# Substitutions at the interface between a minibinder and a nitroreductase

An arginine on one strand of the target, a nitroreductase from the Terrabacteria group, stood out in the binding site: acidic side chains from a helix of the starting binder gathered around it. The rest of the site included a methionine-rich hydrophobic patch and a helix bearing both basic and acidic residues.

Target sequence, which may be one domain of the protein: MSRYRRSKVPTAPVMMGFPTVVLTTVGARTGVERTHMLGGFPDGDDAWLIVASKAGAATHPAWFINLAKKPDQIWLEVGNRKLRVVADSLQGKEREQALARIAEVAPRYGEYPKKTDREIPVIRLTPAG

Starting sequence of the 90-residue minibinder: MLEIILKREKTKDILDFFVTVKYKGKTVEVVLFEIGISNGKQFINYDTLMDELDQEGFDEEEPEELLKEVKEFLDKNLKELNKEEIRLRV

Structure prediction before any mutation:
């Protein structure tokens, strides 16, 4: 079975100079679906990284809280493909290395950690199987 | 009692847009960067703003009327890309 045939993964459209995705979460208290256009960075063949940066603000974005409280109700749209996903918040050196790689593609992500003492989460999204 | 602030912030070559909503002693700041660009024009994904307002409990007070005011302010003023700050106080 050829890798070439399995590698046809849709690419995220490039907006604002880097790839973008649409994240759908469900409000933990309200139950309301909310959509968010975010930077979305490929992590291998079938995974994506998103960053809870909030431009370096002192508090986490609300969608990060929703991921933690409703982890079975997360959807990701990449180009023309929408799928349910599982979120894994990277830890330690893995988080640091992922953020550094993201900053090479989108330099703003290298600046946001300088604006806050908050450890900025980096989340890996993979298709729910 | 309602104050809405739209700011443009430049750090090096990076532009970020912030909306701050202050109402009845509560303050929320949202980054508009997560608003998509389509056909070369910015638009606002109000879901991100609503998510932040919901988390701060704004939906428990006067959410429909508050949201309407915020949306009208942003729709009216987002086009003024050259201003560093625009403020509404009601």
């Amino acid at each position: 079975m050829s890798r070439y045939r399995r590698s046809k993964v849709p690419t995220a459209p490039v907006m604002m100079g880097f790839p973008t995705v649409v994240l759908t979460t469900v409000g933990a208290r309200t139950g309301v679906e909310r959509t968010h256009m975010l930077g979305g960075f490929p992590d291998g063949d079938d995974a994506w990284l998103i960053v809870a940066s909030k431009a370096g603000a002192a508090t986490h974005p609300a969608w990060f809280i929703n991921l933690a409280k409703k982890p079975d109700q997360i959807w990701l749209e990449v180009g023309n493909r929408k799928l349910r996903v599982v979120a894994d918040s990277l830890q330690g050196k893995e988080r640091e290395q992922a953020l550094a790689r993201i900053a090479e593609v989108a330099p703003r992500y290298g600046e946001y950690p300088k604006k806050t003492d908050r450890e900025i989460p980096v989340i890996r999204l993979t298709p729910a199987g | 009692m309602l104050e809405i602030i739209l700011k443009r912030e430049k750090t090096k070559d990076i532009l970020d847009f912030f909306v701050t909503v202050k109402y009845k002693g509560k303050t929320v700041e949202v980054v508009l960067f997560e608003i998509g660009i389509s056909n070369g024009k910015q638009f606002i994904n109000y879901d991100t703003l609503m998510d932040e307002l919901d988390q701060e409990g704004f939906d428990e007070e006067e959410p429909e009327e508050l949201l309407k005011e915020v949306k009208e302010f942003l729709d009216k003023n987002l086009k003024e890309l050259n201003k560093e700050e625009i403020r509404l106080r009601v």

All structures and outcomes here were computational predictions, and none was measured in a laboratory. Each design was made from the current lead, initially the starting sequence, and compared with it. Substitutions were carried forward only when a design became the new lead.

## The binder helix and the loop before it

The first design was D51→E/Q55→N. Binder D51 had rested against target R34, H36 and A62 and hydrogen-bonded to H36 and N66, while binder Q55 had touched target A62 and I65. Given these substitutions, the binder was predicted to bind about as before. E51 kept the aspartate's partners and also reached target T25 and W63, whereas the shorter N55 lost I65. The effects may have cancelled, or both may have been small.

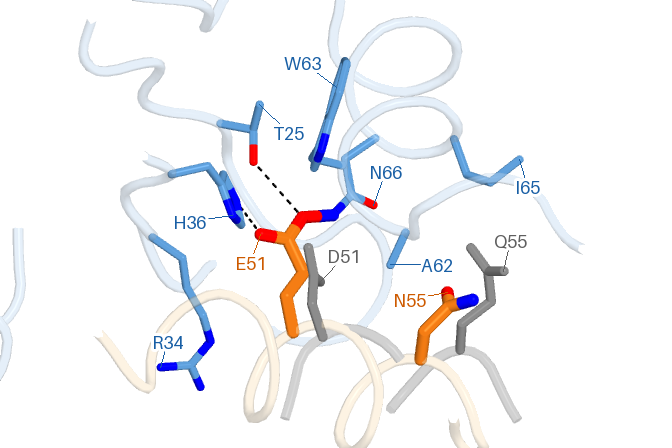
D51→E/Q55→N near target R34, H36, A62 and N66, with old side chains in gray, new ones in orange and target residues in blue. Throughout, dashed lines are the polar contacts of just the one model drawn; the description keeps to bonds found in a majority of the models.

D47→E lengthened a helix residue that had formed a salt bridge with target R34, hydrogen-bonded to target T35 and lain against both. In short, no change in binding was expected. E47 retained only the salt bridge, which suggested that the charge pairing mattered more than the bonds to T35.

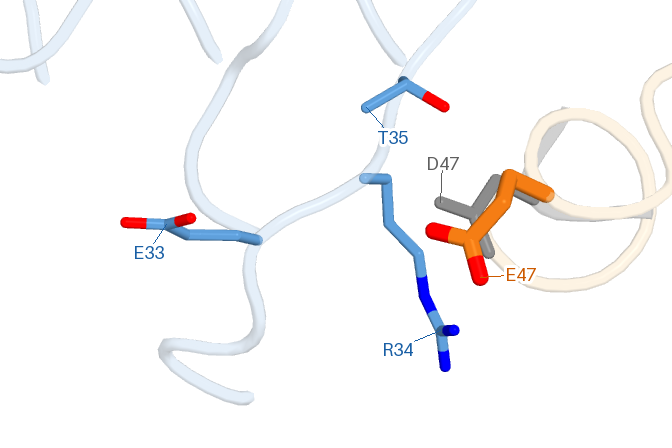
D47→E beside target E33, R34 and T35.

Q55→Y placed an aromatic ring where the glutamine had met target A62 and I65. Its effect on binding was computed to be neutral. Y55 kept both contacts and added a hydrogen bond to target N66. The position appeared to have room for a large side chain without rewarding it.

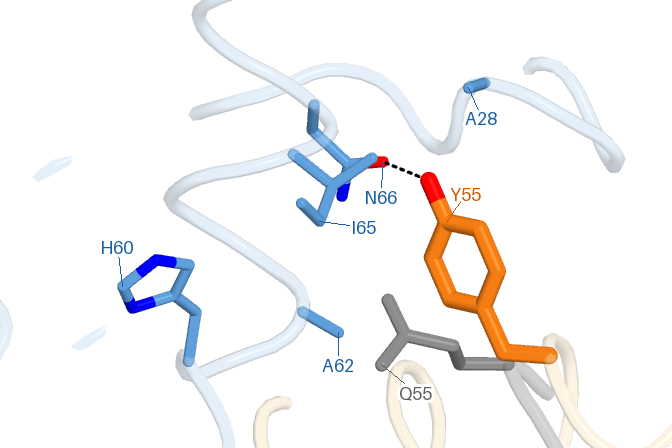
Q55→Y beside target A62, I65 and N66.

E52→L replaced a helix glutamate that had paired with target K54, touched target A62 and hydrogen-bonded to its backbone. The predicted verdict was strongly detrimental. The binder could no longer be placed reliably on the target, so no new contacts could be assigned. Leucine can supply neither the charge nor the hydrogen bond, and these probably helped to anchor the helix.

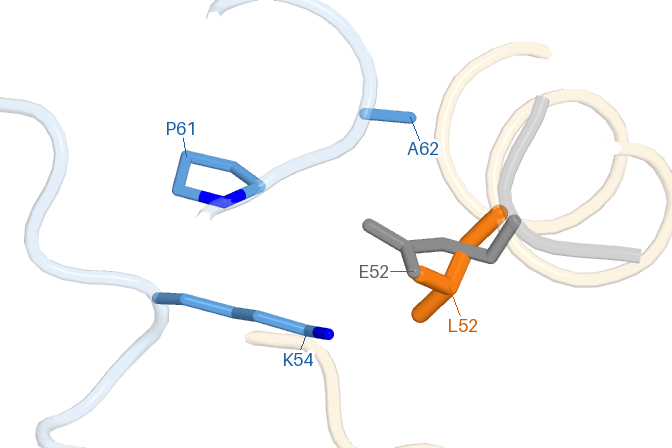
E52→L with target K54, P61 and A62.

N45→L altered the loop before the helix, where the asparagine had hydrogen-bonded to the backbone of target T35. The prediction was that it did little to binding. L45 found no lasting partner, the binder shifted, and binder T48 settled against target H36. The asparagine's hydrogen bond seemed dispensable.

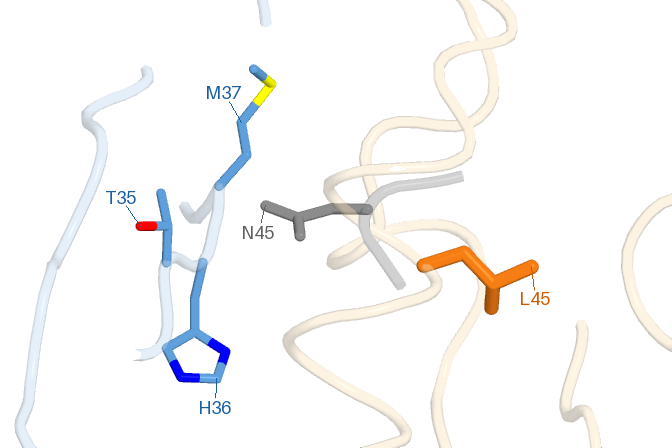
N45→L near target T35, H36 and M37.

D47→W exchanged the aspartate that engaged target R34 and T35 for a bulky, uncharged ring. With this substitution, the binder was expected to bind less well. W47 lay against target M1 and T35, but the salt bridge was gone, as was the bond from binder N45 to T35. Since glutamate had been tolerated, loss of the negative charge was the likeliest cause.

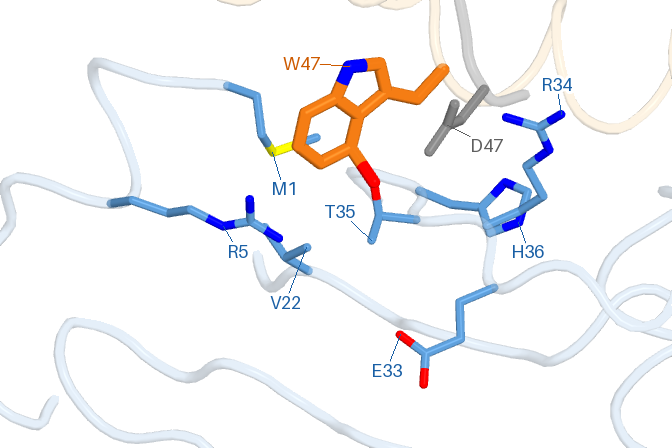
D47→W with target M1, R34, T35 and H36.

## The binder strands and the loop at the target's N-terminus

V90→R changed the binder's C-terminal residue, on the fourth strand, which had made no persistent contact with the target. The short answer was better predicted binding, and the design became the current lead. R90 made no persistent contact either, so the contacts did not explain the gain.

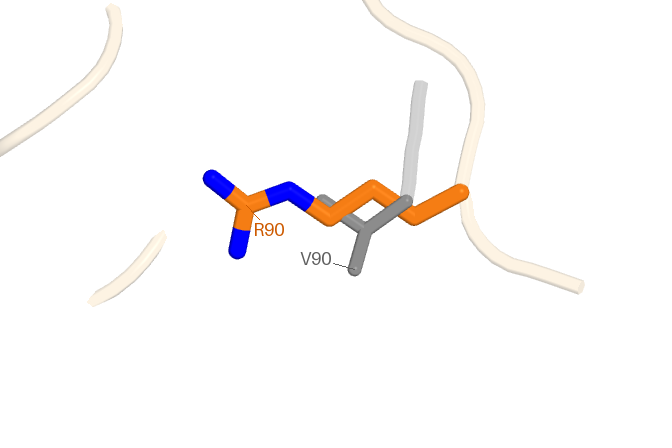
V90→R, with no target residue close enough to be drawn.

V31→L/F43→D combined a substitution on the third strand, where valine had touched target K54 and A55, with one in a loop, where phenylalanine had leaned on target R3 and M15. The computed effect on binding was favorable, and both joined R90 in the current lead. L31 touched only A55. D43 hydrogen-bonded to the backbone of target M1, S2, R3 and Y4, and binder S38 came against target M16. Aspartate suits the exposed backbone amides at the start of a helix, which offered a plausible reason, although this design did not separate the two substitutions.

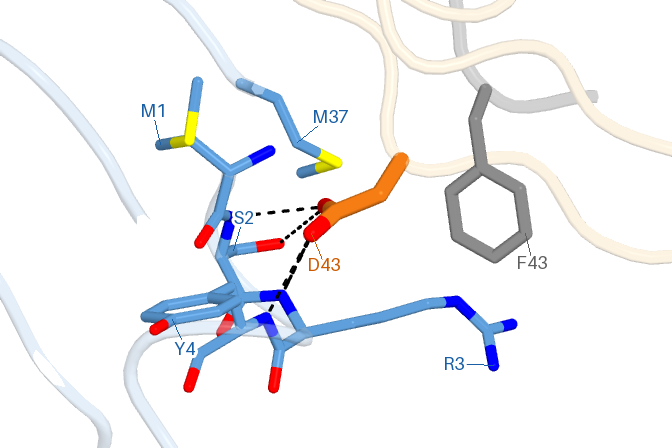
F43→D with target M1, S2, R3, Y4 and M37, the old binder laid onto the new pose.

D16→S shortened a second-strand residue that had made a salt bridge to target R108 and a hydrogen bond to target Y112. The modelled verdict was detrimental. S16 held no stable contact, and the binder moved. Binder E34 now paired with R108, but the salt bridges from binder E9 to target K115 and from binder K12 to target E111 disappeared. The aspartate probably held the sheet in register with this charged target helix.

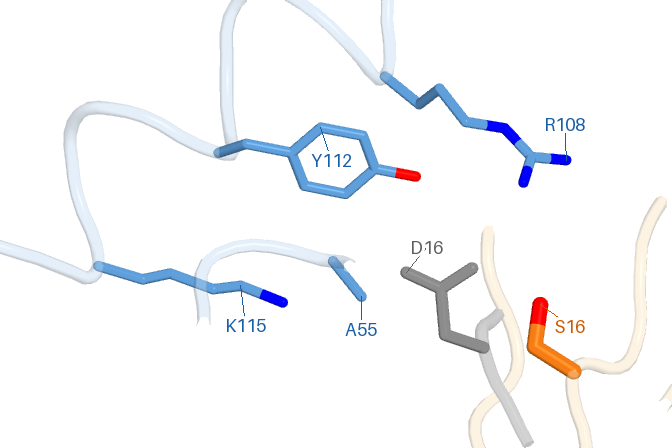
D16→S with target A55, R108, Y112 and K115.

D43→Q put a longer, neutral side chain in place of the aspartate bonded to the backbone of target M1 through Y4. It was predicted to reduce binding. Q43 merely rested against target S2, without the hydrogen bonds. This single substitution supported the inference that D43 contributed in its own right.

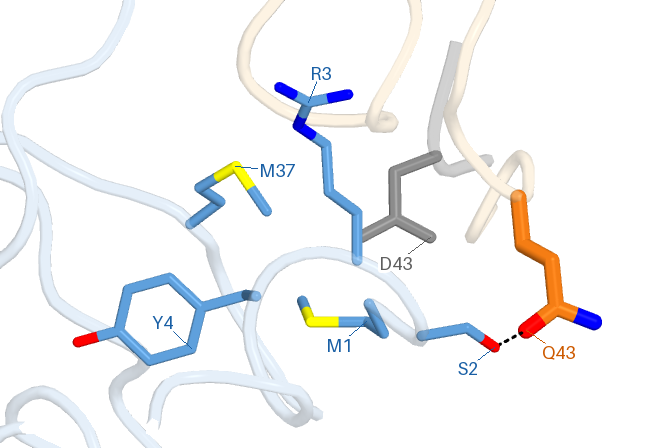
D43→Q beside target M1, S2, R3 and Y4.

## The sheet face, the helix and the adjoining loops

I14→D/D51→Y changed a second-strand isoleucine that had lain across target R108 and E111, along with the helix aspartate bonded to target H36 and N66. Given this pair, the binder was predicted to bind far worse. No dependable arrangement of the complex emerged. D14 may have been repelled by target E111, or Y51 may have crowded a site that had accepted glutamate, but the loss could not be assigned to either alone.

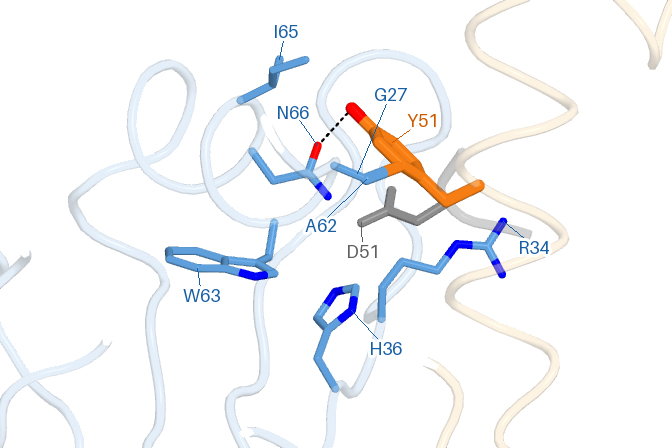
D51→Y among target R34, H36, A62, W63 and N66.

F18→L removed an aromatic ring from the binder's second strand, where it had sat against target A55. In brief, much weaker binding was expected. L18 made no sustained contact, the binder shifted, and binder E9 and K12 lost their salt bridges. Although the ring's contact had looked modest, its bulk probably helped to seat the sheet.

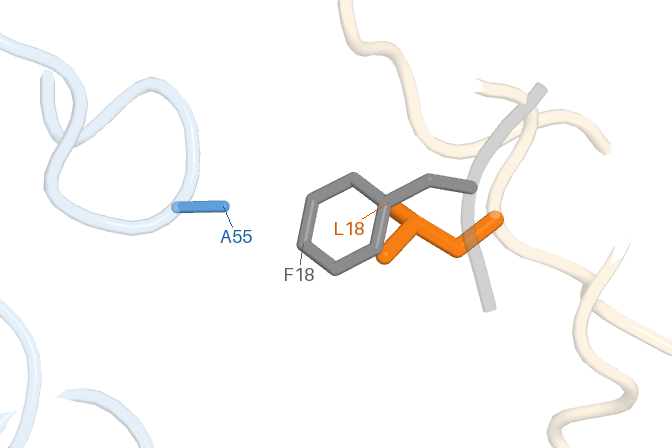
Binder F18→L beside target A55.

K12→Q neutralized a loop lysine that had paired with target E111 while lying near the like charge of target K114. The predicted effect on binding was neutral. Q12 only grazed E111. Losing an attraction and a repulsion together may have left the balance unchanged.

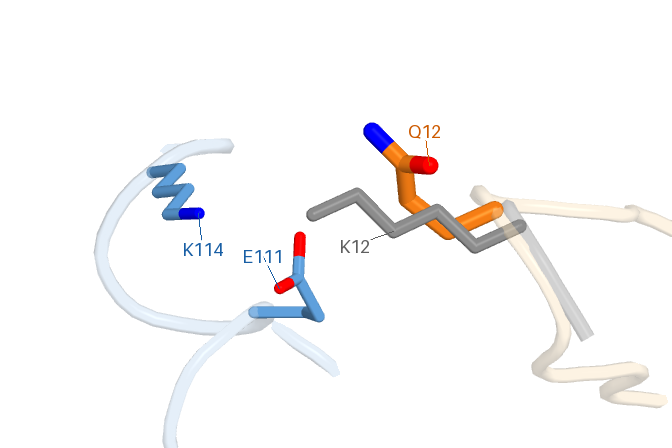
K12→Q with target E111 and K114.

F33→Q placed a polar amide in a loop where phenylalanine had nestled among target M15, M16, F18, T20, M37 and L38. The computed verdict was severely detrimental. Q33 reached only M16 and M37, the binder was displaced, and the salt bridges of binder E9 and K12 broke. Glutamine was probably a poor match for this largely nonpolar patch.

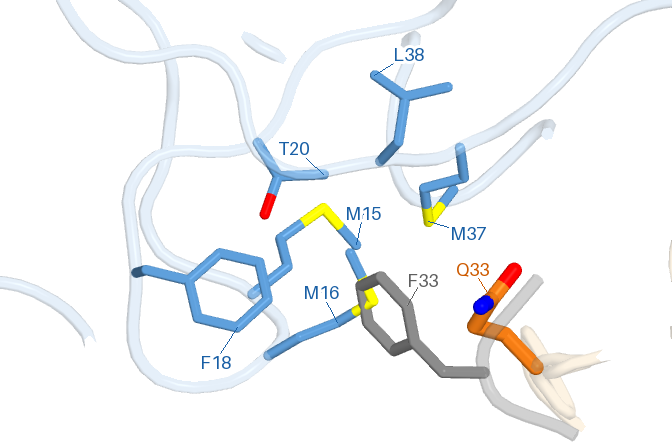
F33→Q among target M15, M16, F18, T20, M37 and L38.

L31→Q/D43→S replaced the leucine touching target A55 and the aspartate bonded to the target's N-terminal backbone. The prediction was a large reduction in binding. Q31 stayed on A55 and added a hydrogen bond to its backbone, while S43 scarcely reached target M1. Loss of the aspartate's bonds was consistent with the D43→Q result, though Q31 may have added to the cost.

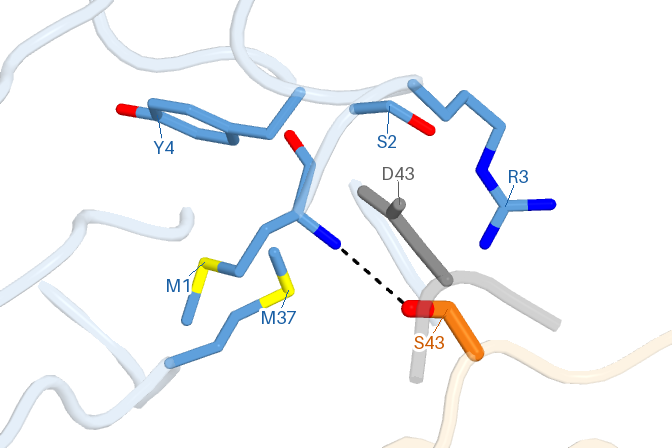
D43→S near target M1, S2, R3 and Y4.

## The target's N-terminus, methionine patch and R34 strand

Q42→E added a negative charge next to binder D43, at a loop position whose backbone had hydrogen-bonded to target R3. With this substitution, the binder was predicted to bind better, and E42 was carried into the current lead. It formed a salt bridge with target R6 and backbone hydrogen bonds with target S2. Elsewhere, binder D16 regained target A55 and binder E29 and L31 engaged target K54, while D43 gave up one bond to target M1. The added acid probably complemented the arginine-rich start of the target.

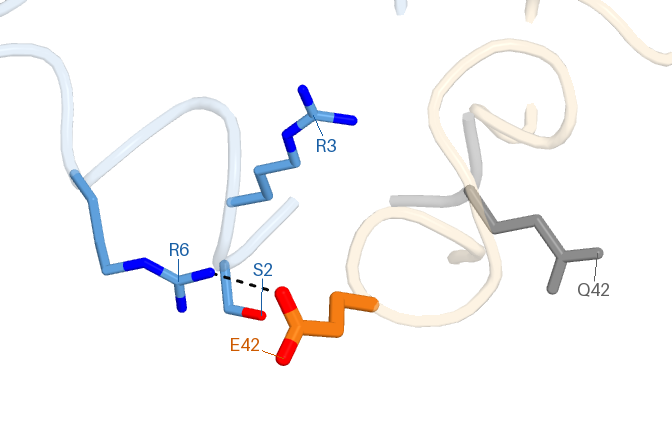
Q42→E with target S2, R3 and R6, the old binder laid onto the new pose.

T11→W/F33→Q enlarged a first-strand threonine that had only brushed target E111 and K115, and removed the phenylalanine from the methionine patch. In summary, binding was expected to be weaker. W11 lay against K115, but Q33 made only glancing contact with target M16 and R108. The vacated patch was again the likely cause. The loss was smaller than with F33→Q alone, but the lead had changed in between, so W11 could not be credited.

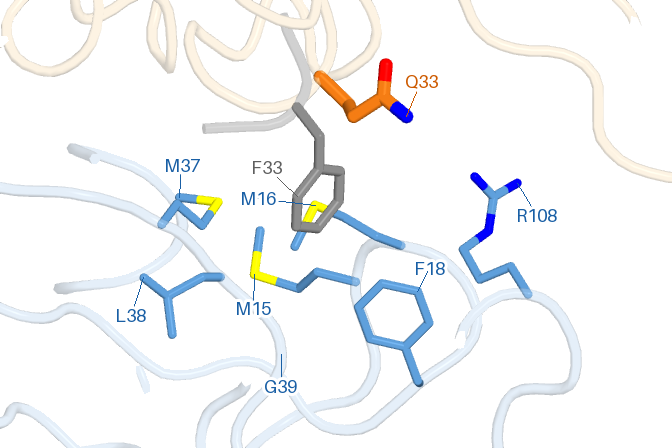
F33→Q with target M15, M16, F18, M37, L38 and R108.

D47→I introduced a branched hydrophobic residue where the helix aspartate had paired with target R34 and bonded to the backbone of target T35. Its effect on binding was computed to be strongly unfavorable. I47 touched R34 without a salt bridge, and more distant contacts were lost, including the bond from binder E34 to target W63 and a backbone bond from binder E42 to target S2. Together with the glutamate and tryptophan designs, this pointed to a need for negative charge at position 47.

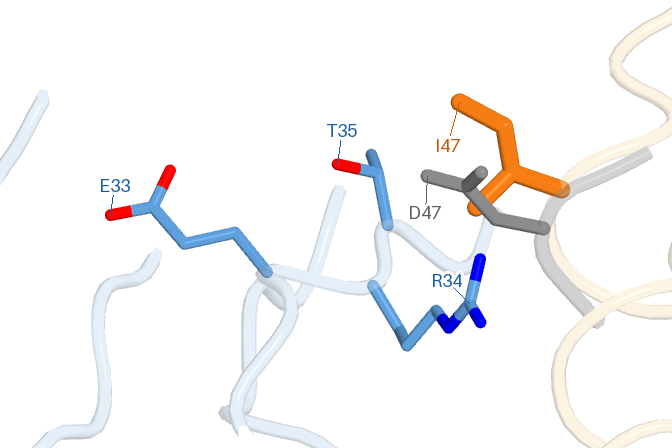
D47→I beside target E33, R34 and T35.

## The whole interface

The best design overall carried V31→L/Q42→E/F43→D/V90→R. It was predicted to bind far better than the starting design, and its interface was modelled with confidence.

Final sequence: MLEIILKREKTKDILDFFVTVKYKGKTVEVLLFEIGISNGKEDINYDTLMDELDQEGFDEEEPEELLKEVKEFLDKNLKELNKEEIRLRR

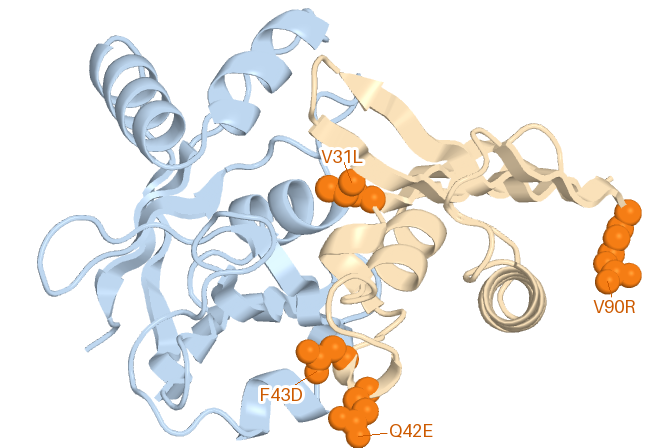
The final complex, with the target in pale blue, the binder in pale orange and the side chains that differ from the start as orange spheres.

The predictions favored a binder that met the target's basic residues with acids: aspartate or glutamate at binder position 47 for target R34, E52 for target K54, D16 for target R108 and E42 for target R6. They also favored aspartate at position 43, against the target's N-terminal backbone. Nonpolar contact depended on aromatic rings, with binder F33 in the methionine patch and binder F18 on target A55, where even leucine fell short. Arginine was preferred to valine at position 90 for no visible reason, and the separate value of L31 remained unknown.

Binder positions 12, 45 and 55 tolerated the substitutions tried, and position 51 accepted glutamate alongside N55. The changes to avoid, according to the predictions, were replacing the anchoring acids with uncharged residues, giving up the ring at position 18 or 33, and combining aspartate at position 14 with tyrosine at position 51.